# A minibinder for L-threonylcarbamoyladenylate synthase

The target, L-threonylcarbamoyladenylate synthase from Acidimicrobiia: MNLHELIADTLRSGEVVVLPTDTVYGLVANPRSASAMQRLFDLKGRSEGVPIAVLVGSTSDARALVRANDLFDDLAAQHWPGSLTLVADAVDDSLLIGEAQGSLGVRVPDHPLIAAVTSIFGAIAATSANRHGSPTLTQASDVEKEFGGYVDLIVDGGRLDGAPSTVVDVRGSSPIVLREGAISLDHE

The starting minibinder, 67 residues long: NFDYGVLIIDPDADLSDEDMEKLKKIAKAFRKKRKKNAGKKNPKKPVATFSPESKHVPDALVELALQ

A model of the two together, with the target as the first chain:
């Protein structure tokens, strides 16, 4: 097997891994595993009150998870693959991403490792690799110091010191920015 | 002997499919020790790092992980 298959197998086992993304290092788990998601929430330190996004490999895969509307499609066409998370109504409740009242945050990252892993495994739950309320950790060695006792493996993507994704709620007629991040929506 | 361990893997490490199978065994063994030793302060924690200069996974590391 190769590294992408090792990551997918680890996720199938219900374990947490650390992966580089196009934004920050992420704590990653199988969103359909109750035990894995509980461990992910425990690692963040404020479980259930912190929404966890789902990463997928294409806009088509993202649309399969949500009720896409024209606003969703317009923003996805402009920014994906990229650093924009769209919050939309979930089409089913099998994804264990926290206390989201039928909603789901979804993103297509611009990162070859994430594209490869999602092509093998499917949708992955991801949140920034930091304790809730703390700054993001920018190097694999710093992630190891904080989380190495809790995860099976850390993939070293070098230094990642960019902003996290911008989070936008698209369920209404106009976008609502829930988090300012790497992308500015100046002309919403 | 150690209380738990973790793997750090660079995607550019030049490791064979056989080496990846060894890493799977190591990760599973580290996971088992990690769960056994949950909550211990200052446990021994080997960090096995595989960089672009890495050429193989040593059998000795597999043996250590399985202790």
């Amino acid at each position: 097997m190769n590294l992408h298959e090792l990551i997918a197998d680890t996720l199938r086992s219900g374990e947490v891994v650390v992966l580089p993304t196009d934004t920050v290092y992420g704590l990653v788990a199988n969103p359909r595993s109750a035990s894995a998601m509980q461990r992910l929430f425990d690692l963040k330190g404020r479980s259930e009150g912190v929404p966890i996004a789902v990463l997928v490999g294409s806009t088509s895969d993202a649309r399969a998870l949500v009720r896409a509307n024209d606003l969703f499609d317009d923003l996805a066409a402009q920014h994906w693959p990229g650093s924009l998370t769209l919050v939309a109504d979930a089409v089913d409740d099998s994804l264990l991403i926290g206390e989201a009242q039928g909603s789901l945050g979804v993103r297509v990252p611009d990162h070859p490792l994430i594209a490869a892993v999602t092509s093998i495994f499917g949708a992955i739950a991801a949140t920034s690799a930091n304790r809730h309320g703390s700054p993001t950790l920018t190097q694999a060695s710093d992630v190891e110091k904080e989380f190495g006792g809790y995860v099976d493996l850390i993939v070293d993507g070098g230094r990642l010191d960019g902003a996290p994704s911008t989070v936008v709620d698209v369920r209404g007629s106009s976008p609502i920015v829930l988090r300012e991040g790497a992308i500015s929506l100046d002309h919403e | 002997n150690f209380d738990y361990g973790v793997l750090i893997i660079d995607p550019d490490a030049d490791l064979s499919d056989e080496d990846m199978e060894k890493l799977k065994k190591i990760a599973k063994a580290f996971r088992k020790k990690r769960k056994k030793n949950a909550g211990k302060k200052n446990p021994k924690k080997p960090v096995a790092t595989f960089s672009p200069e890495s050429k193989h996974v040593p059998d000795a590391l597999v043996e250590l992980a399985l202790q």

The site centred on a target strand, Leu153 to Asp156, which paired with the binder's first strand through backbone hydrogen bonds. The binder's first helix lay alongside. One end met the target's largely nonpolar N-terminal patch of Met1, Leu3 and Leu6, and the other brought basic side chains to the target's Glu15 and Asp152.

All structures and binding outcomes here were computed, and none was tested by experiment. Each mutant was made from, and compared with, the best design so far, called the template. Substitutions always refer to the binder.

## The helix and its neighbours

When Pro11→Ala and Met20→Phe were introduced, the predicted verdict for binding was improvement. Pro11 had rested against the target's Leu3 and Val155, whereas Ala11 made a backbone hydrogen bond with the target's Asp156. Proline lacks an amide hydrogen and restricts the backbone, so its removal may have let the strand pairing extend. Phe20 kept methionine's contacts with the target's Met1, Asn2 and Leu3, though not Leu6. Neither substitution could be credited alone, and both entered the template.

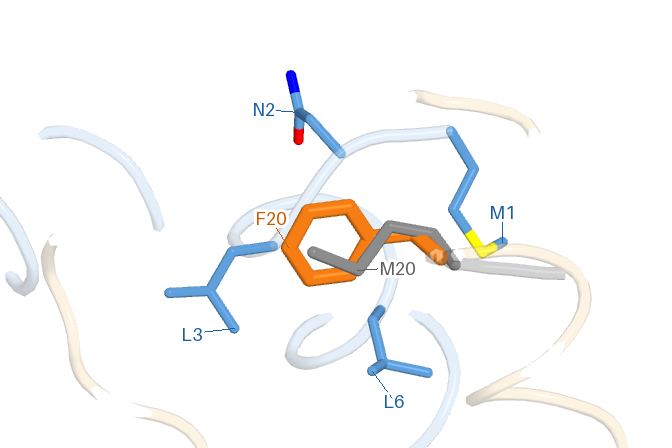
Met20→Phe, with the old side chain in gray, the new one in orange, and the target's Met1, Asn2, Leu3 and Leu6 in blue. Here and below, any dashes link polar atoms that lie close in one sampled model; only those that persist from model to model count as bonds in the text.

Predicted binding after Asp17→Tyr and Arg31→Asn deteriorated sharply, and the template was kept. Arg31 had formed salt bridges with the target's Glu15 and Asp152, which neutral asparagine still touched but could not pair with by charge. Tyr17 gave up aspartate's contact with the target's Met1 and only grazed Asn2. Either loss could have contributed.

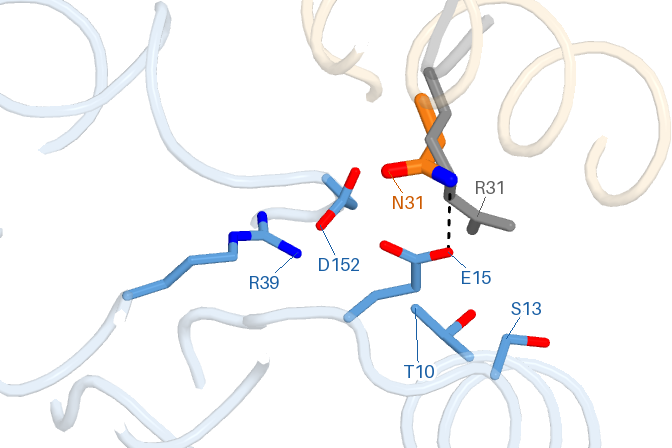
Arg31→Asn beside the target's Thr10, Ser13, Glu15, Arg39 and Asp152.

Ile9→Leu with Arg34→Gln rendered the binder far less sticky toward the target in the model, and the pair was dropped. Leu9 preserved isoleucine's contacts with the target's Leu3 and Leu153, along with the strand pairing. Gln34 hydrogen-bonded to the backbone of the target's Val151 but lacked arginine's salt bridges to Glu15 and Asp152. The missing charge was a plausible cause, although the altered shape at position 9 may also have mattered.

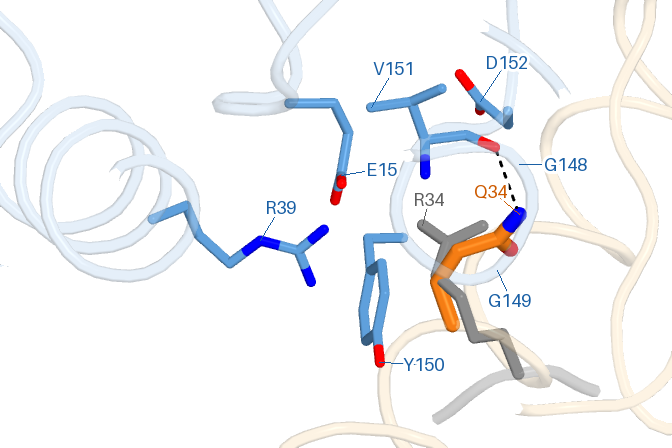
Arg34→Gln with the target's Glu15, Arg39 and the loop from Gly148 to Asp152.

## Along the first strand

With Leu7→His and Asp10→Glu, the computed verdict was severe impairment, so neither was retained. Leu7 had made backbone hydrogen bonds with the target's Asp152 and Ile154, while Asp10 sat near the like-charged target Asp156. The mutant could not be placed reliably on the target, leaving no new contacts to explain the result.

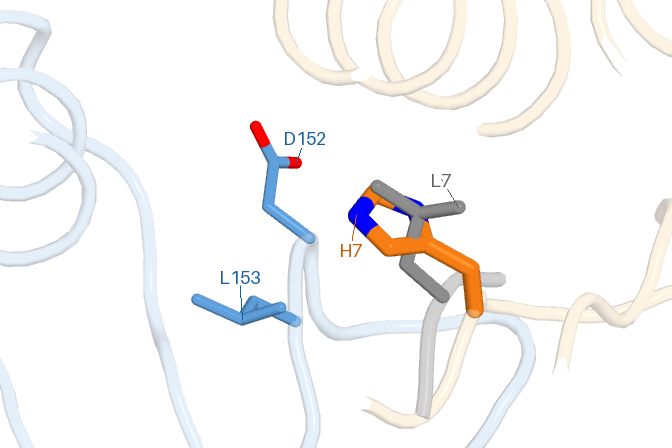
Leu7→His next to the target's Asp152 and Leu153.

Modelled binding after Val6→Ile and Asp10→Ser weakened, and the template stood. Ile6 touched the same target residues as valine: Glu144, Val151, Asp152 and Ile154. Ser10 removed a negative charge near the target's Asp156 but made only glancing contact. Elsewhere, the binder's Asp17, Phe20 and Glu21 lost touch with the target's Met1, which may have outweighed any relief of repulsion.

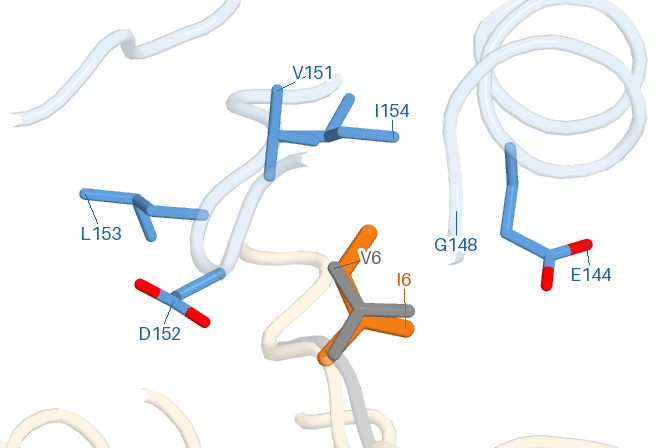
Val6→Ile among the target's Glu144, Gly148 and Val151 to Ile154.

Ile8→Ser and Arg34→Lys made the binder less sticky by prediction and were set aside. Ile8 had leaned on the target's Glu144, whereas the small serine merely brushed Ile154. Lys34 kept a salt bridge to the target's Asp152 but not to Glu15, and the binder's Lys35 also lost its bridge to that glutamate. Arginine's broad guanidinium group may span these acids better than lysine's amine, though the serine could share the blame.

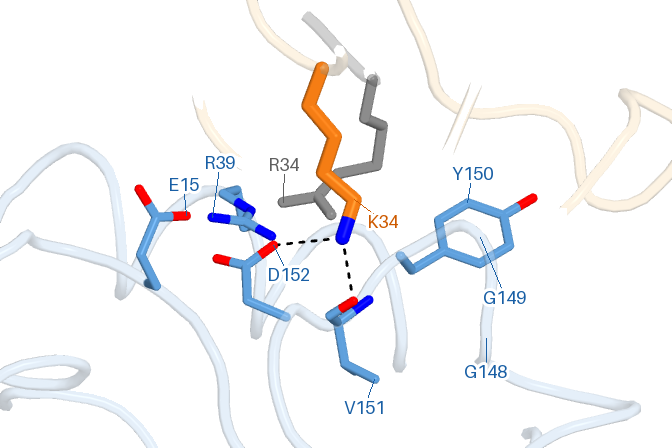
Arg34→Lys with the target's Glu15, Arg39 and Gly148 to Asp152.

## Facing the target's N-terminus

On introducing Asp10→Ser and Phe20→Tyr, the prediction was impaired binding, and the template was unchanged. Tyr20 left the target's Met1 and Leu3, lying instead against Asn2, Glu5 and Leu6 and hydrogen-bonding to Asp9. Its hydroxyl may have drawn the ring toward a polar partner at the expense of nonpolar contact. Ser10 again made little contact, and its share could not be separated.

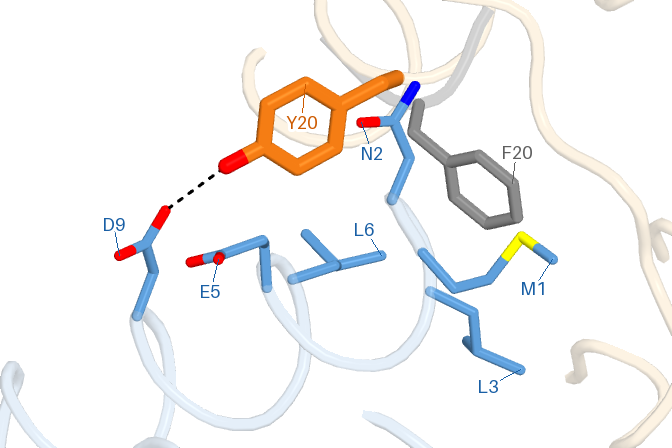
Phe20→Tyr beside the target's Met1, Asn2, Leu3, Glu5, Leu6 and Asp9.

Expected binding after Phe20→Gln and Lys28→Gln declined, so this mutant was discarded. Position 28 had no lasting target contact with either side chain. Gln20 only skimmed the target's Asn2, Glu5, Leu6 and Asp9, where phenylalanine had covered Met1, Asn2 and Leu3. This suggested that a flexible polar side chain was a poor match for the patch.

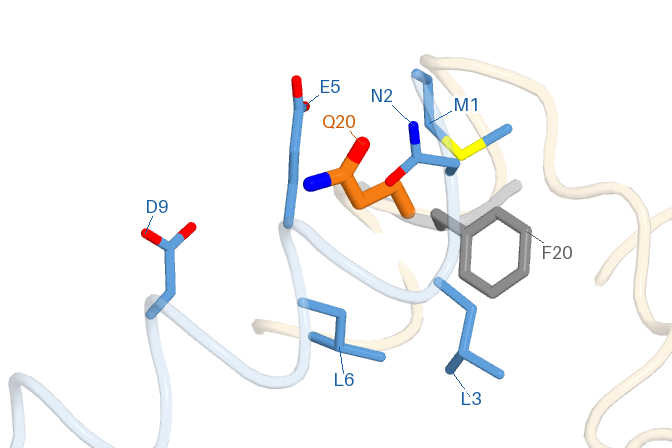
Phe20→Gln near the target's Met1 to Leu3, Glu5, Leu6 and Asp9.

Asp14→Asn with Ala27→Leu rendered the binder stickier in the model, and this mutant became the template. Position 14 made no persistent target contact before or after. Ala27 had scarcely reached the target's Asp152, but leucine settled against Leu6, Asp152 and Leu153. Filling this partly nonpolar space was the likelier source of the gain, though it was not tested alone. The binder's Arg31 lost its salt bridge to the target's Asp152, so that bridge appeared dispensable here.

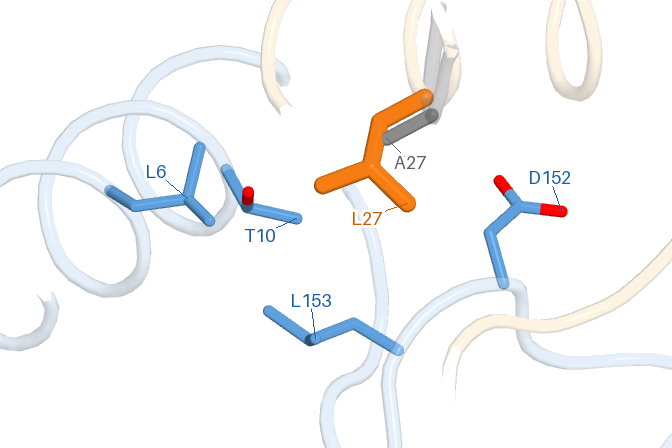
Ala27→Leu among the target's Leu6, Thr10, Asp152 and Leu153.

## The sheet and the helix beside it

For Leu7→Asn and Asp17→Trp, the predicted verdict was a large impairment, and neither was carried forward. Asn7 kept the backbone pairing with the target's Asp152 and Ile154 and added a hydrogen bond to the Asp152 backbone. Trp17 touched the target's Met1, as aspartate had. The contacts did not explain the drop, although asparagine is generally less suited than leucine to a buried strand position.

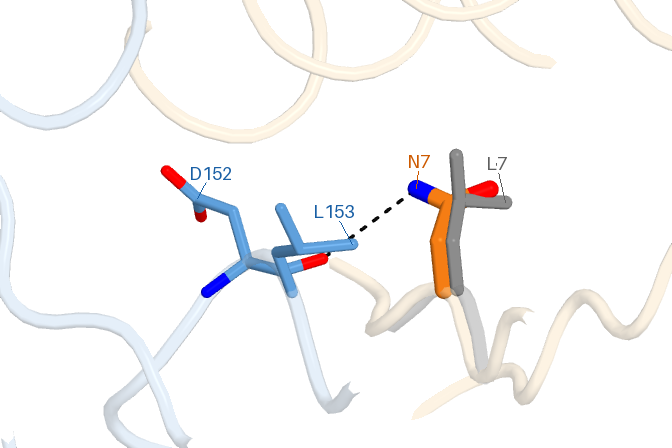
Leu7→Asn next to the target's Asp152 and Leu153.

Computed binding after Ile9→Val and Lys24→Leu deteriorated, leaving the template in place. Valine, a carbon shorter, retained the strand pairing and contact with the target's Leu3 but no longer reached Leu153. Leu24 still met the target's Leu6 and Asp9, but lost lysine's salt bridge to Asp9 and its contact with Met1. Reduced packing and lost charge pairing were both plausible costs.

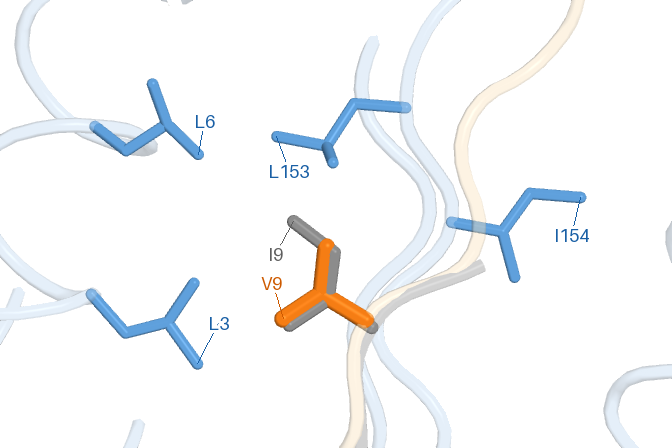
Ile9→Val with the target's Leu3, Leu6, Leu153 and Ile154.

Pro46→Gly alone made the binder stickier by prediction, and it joined the template. Neither residue at this position in the second strand held steady contact with the target, so the benefit was presumably indirect. The binder's neighbouring Lys45 moved from the target's Gly148 to Glu144, and the binder's Tyr4 gained contact with that glycine. A freer backbone may have allowed these adjustments.

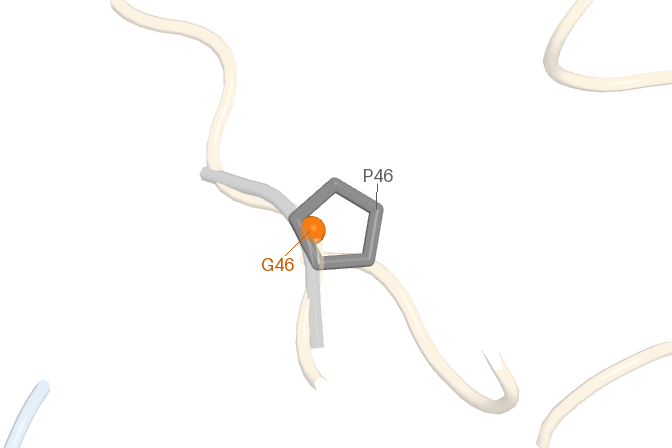
Pro46→Gly, with no target residue near enough to be drawn.

When Phe20→Gln and Phe30→Met were introduced, the modelled verdict was much weaker binding, and the template was retained. Gln20 kept contact with the target's Asn2 but not Met1 or Leu3. Met30 hardly reached the target's Asp152, against which Phe30 had rested. The result again fitted a preference for a nonpolar residue at position 20, with the loss of the ring at position 30 perhaps adding to the cost.

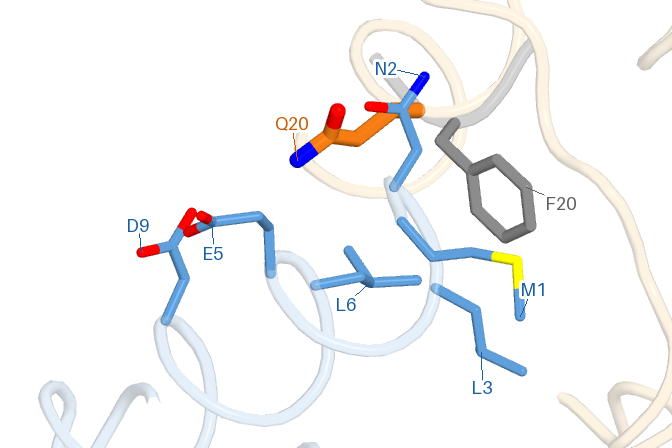
Phe20→Gln beside the target's Met1, Asn2, Leu3, Glu5, Leu6 and Asp9.

Predicted binding after Tyr4→Trp and Ile9→Val fell steeply, and the pair was dropped. Tyr4 had lain across the target's Gly148 and Gly149, whereas the larger tryptophan met only Gly149. Val9 once more lost the target's Leu153, and the binder's Phe20 came away from the target's Met1 and Leu3. The recurring loss pointed toward valine being too short, without clearing tryptophan.

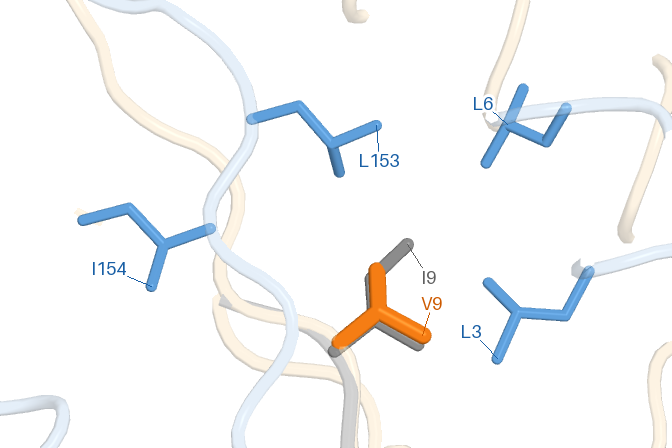
Ile9→Val among the target's Leu3, Leu6, Leu153 and Ile154.

Ile9→Asn by itself rendered the binder far less sticky in the model and was not kept. Isoleucine had contacted the target's Leu3 and Leu153 while its backbone bonded to Ile154 and Asp156. Asparagine only grazed the target's Asp156, and the binder shifted so that its Val6 paired with the target's Asp152 and Ile154. A hydrophobic side chain at position 9 therefore seemed to hold the strands in register.

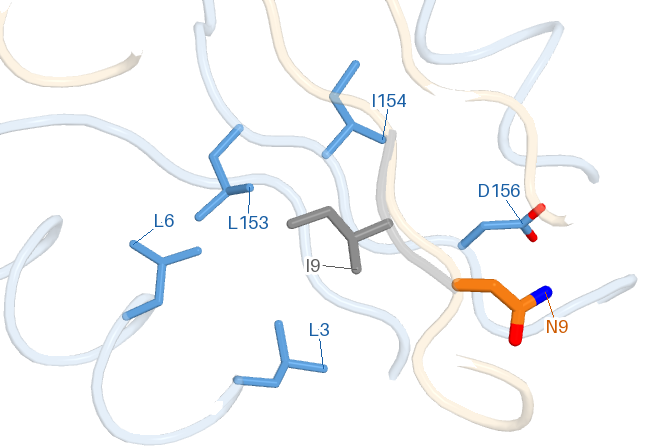
Ile9→Asn with the target's Leu3, Leu6, Leu153, Ile154 and Asp156.

## The whole interface

The best design carried Pro11→Ala, Asp14→Asn, Met20→Phe, Ala27→Leu and Pro46→Gly. It was predicted to bind far better than the starting design, and its interface was modelled with confidence.

Its sequence: NFDYGVLIIDADANLSDEDFEKLKKILKAFRKKRKKNAGKKNPKKGVATFSPESKHVPDALVELALQ

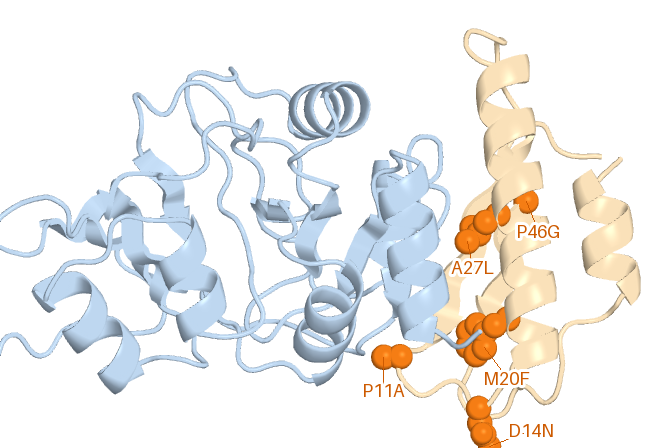
The final complex, with the target in pale blue, the binder in pale orange and the side chains that differ from the start as orange spheres.

The predictions favored a binder that paired its backbone at positions 7, 9 and 11 with the target's Asp152, Ile154 and Asp156. Ile9 was the clearest side-chain anchor, reaching the target's Leu3 and Leu153. Around it, the favored binder kept nonpolar Val6, Leu7 and Ile8, aromatic Tyr4, and alanine and glycine in place of the prolines at positions 11 and 46.

On the helix, the predictions favored substantial hydrophobic side chains: Phe20 against the target's N-terminal patch, Leu27 against its Leu6 and Leu153, and Phe30 beside its Asp152. Basic binder residues answered the target's acids, with Lys24 meeting Asp9, Arg34 bridging Glu15 and Asp152, Arg31 and Lys35 meeting Glu15, and Lys45 meeting Glu144.

The changes to avoid were polar residues at binder positions 7 to 9 and 20, a shorter side chain at 9, bulky aromatics at 17, and loss of positive charge at 24, 31 or 34. Only Ile9→Asn and Pro46→Gly were examined alone, so the other preferences remained inferences from paired substitutions.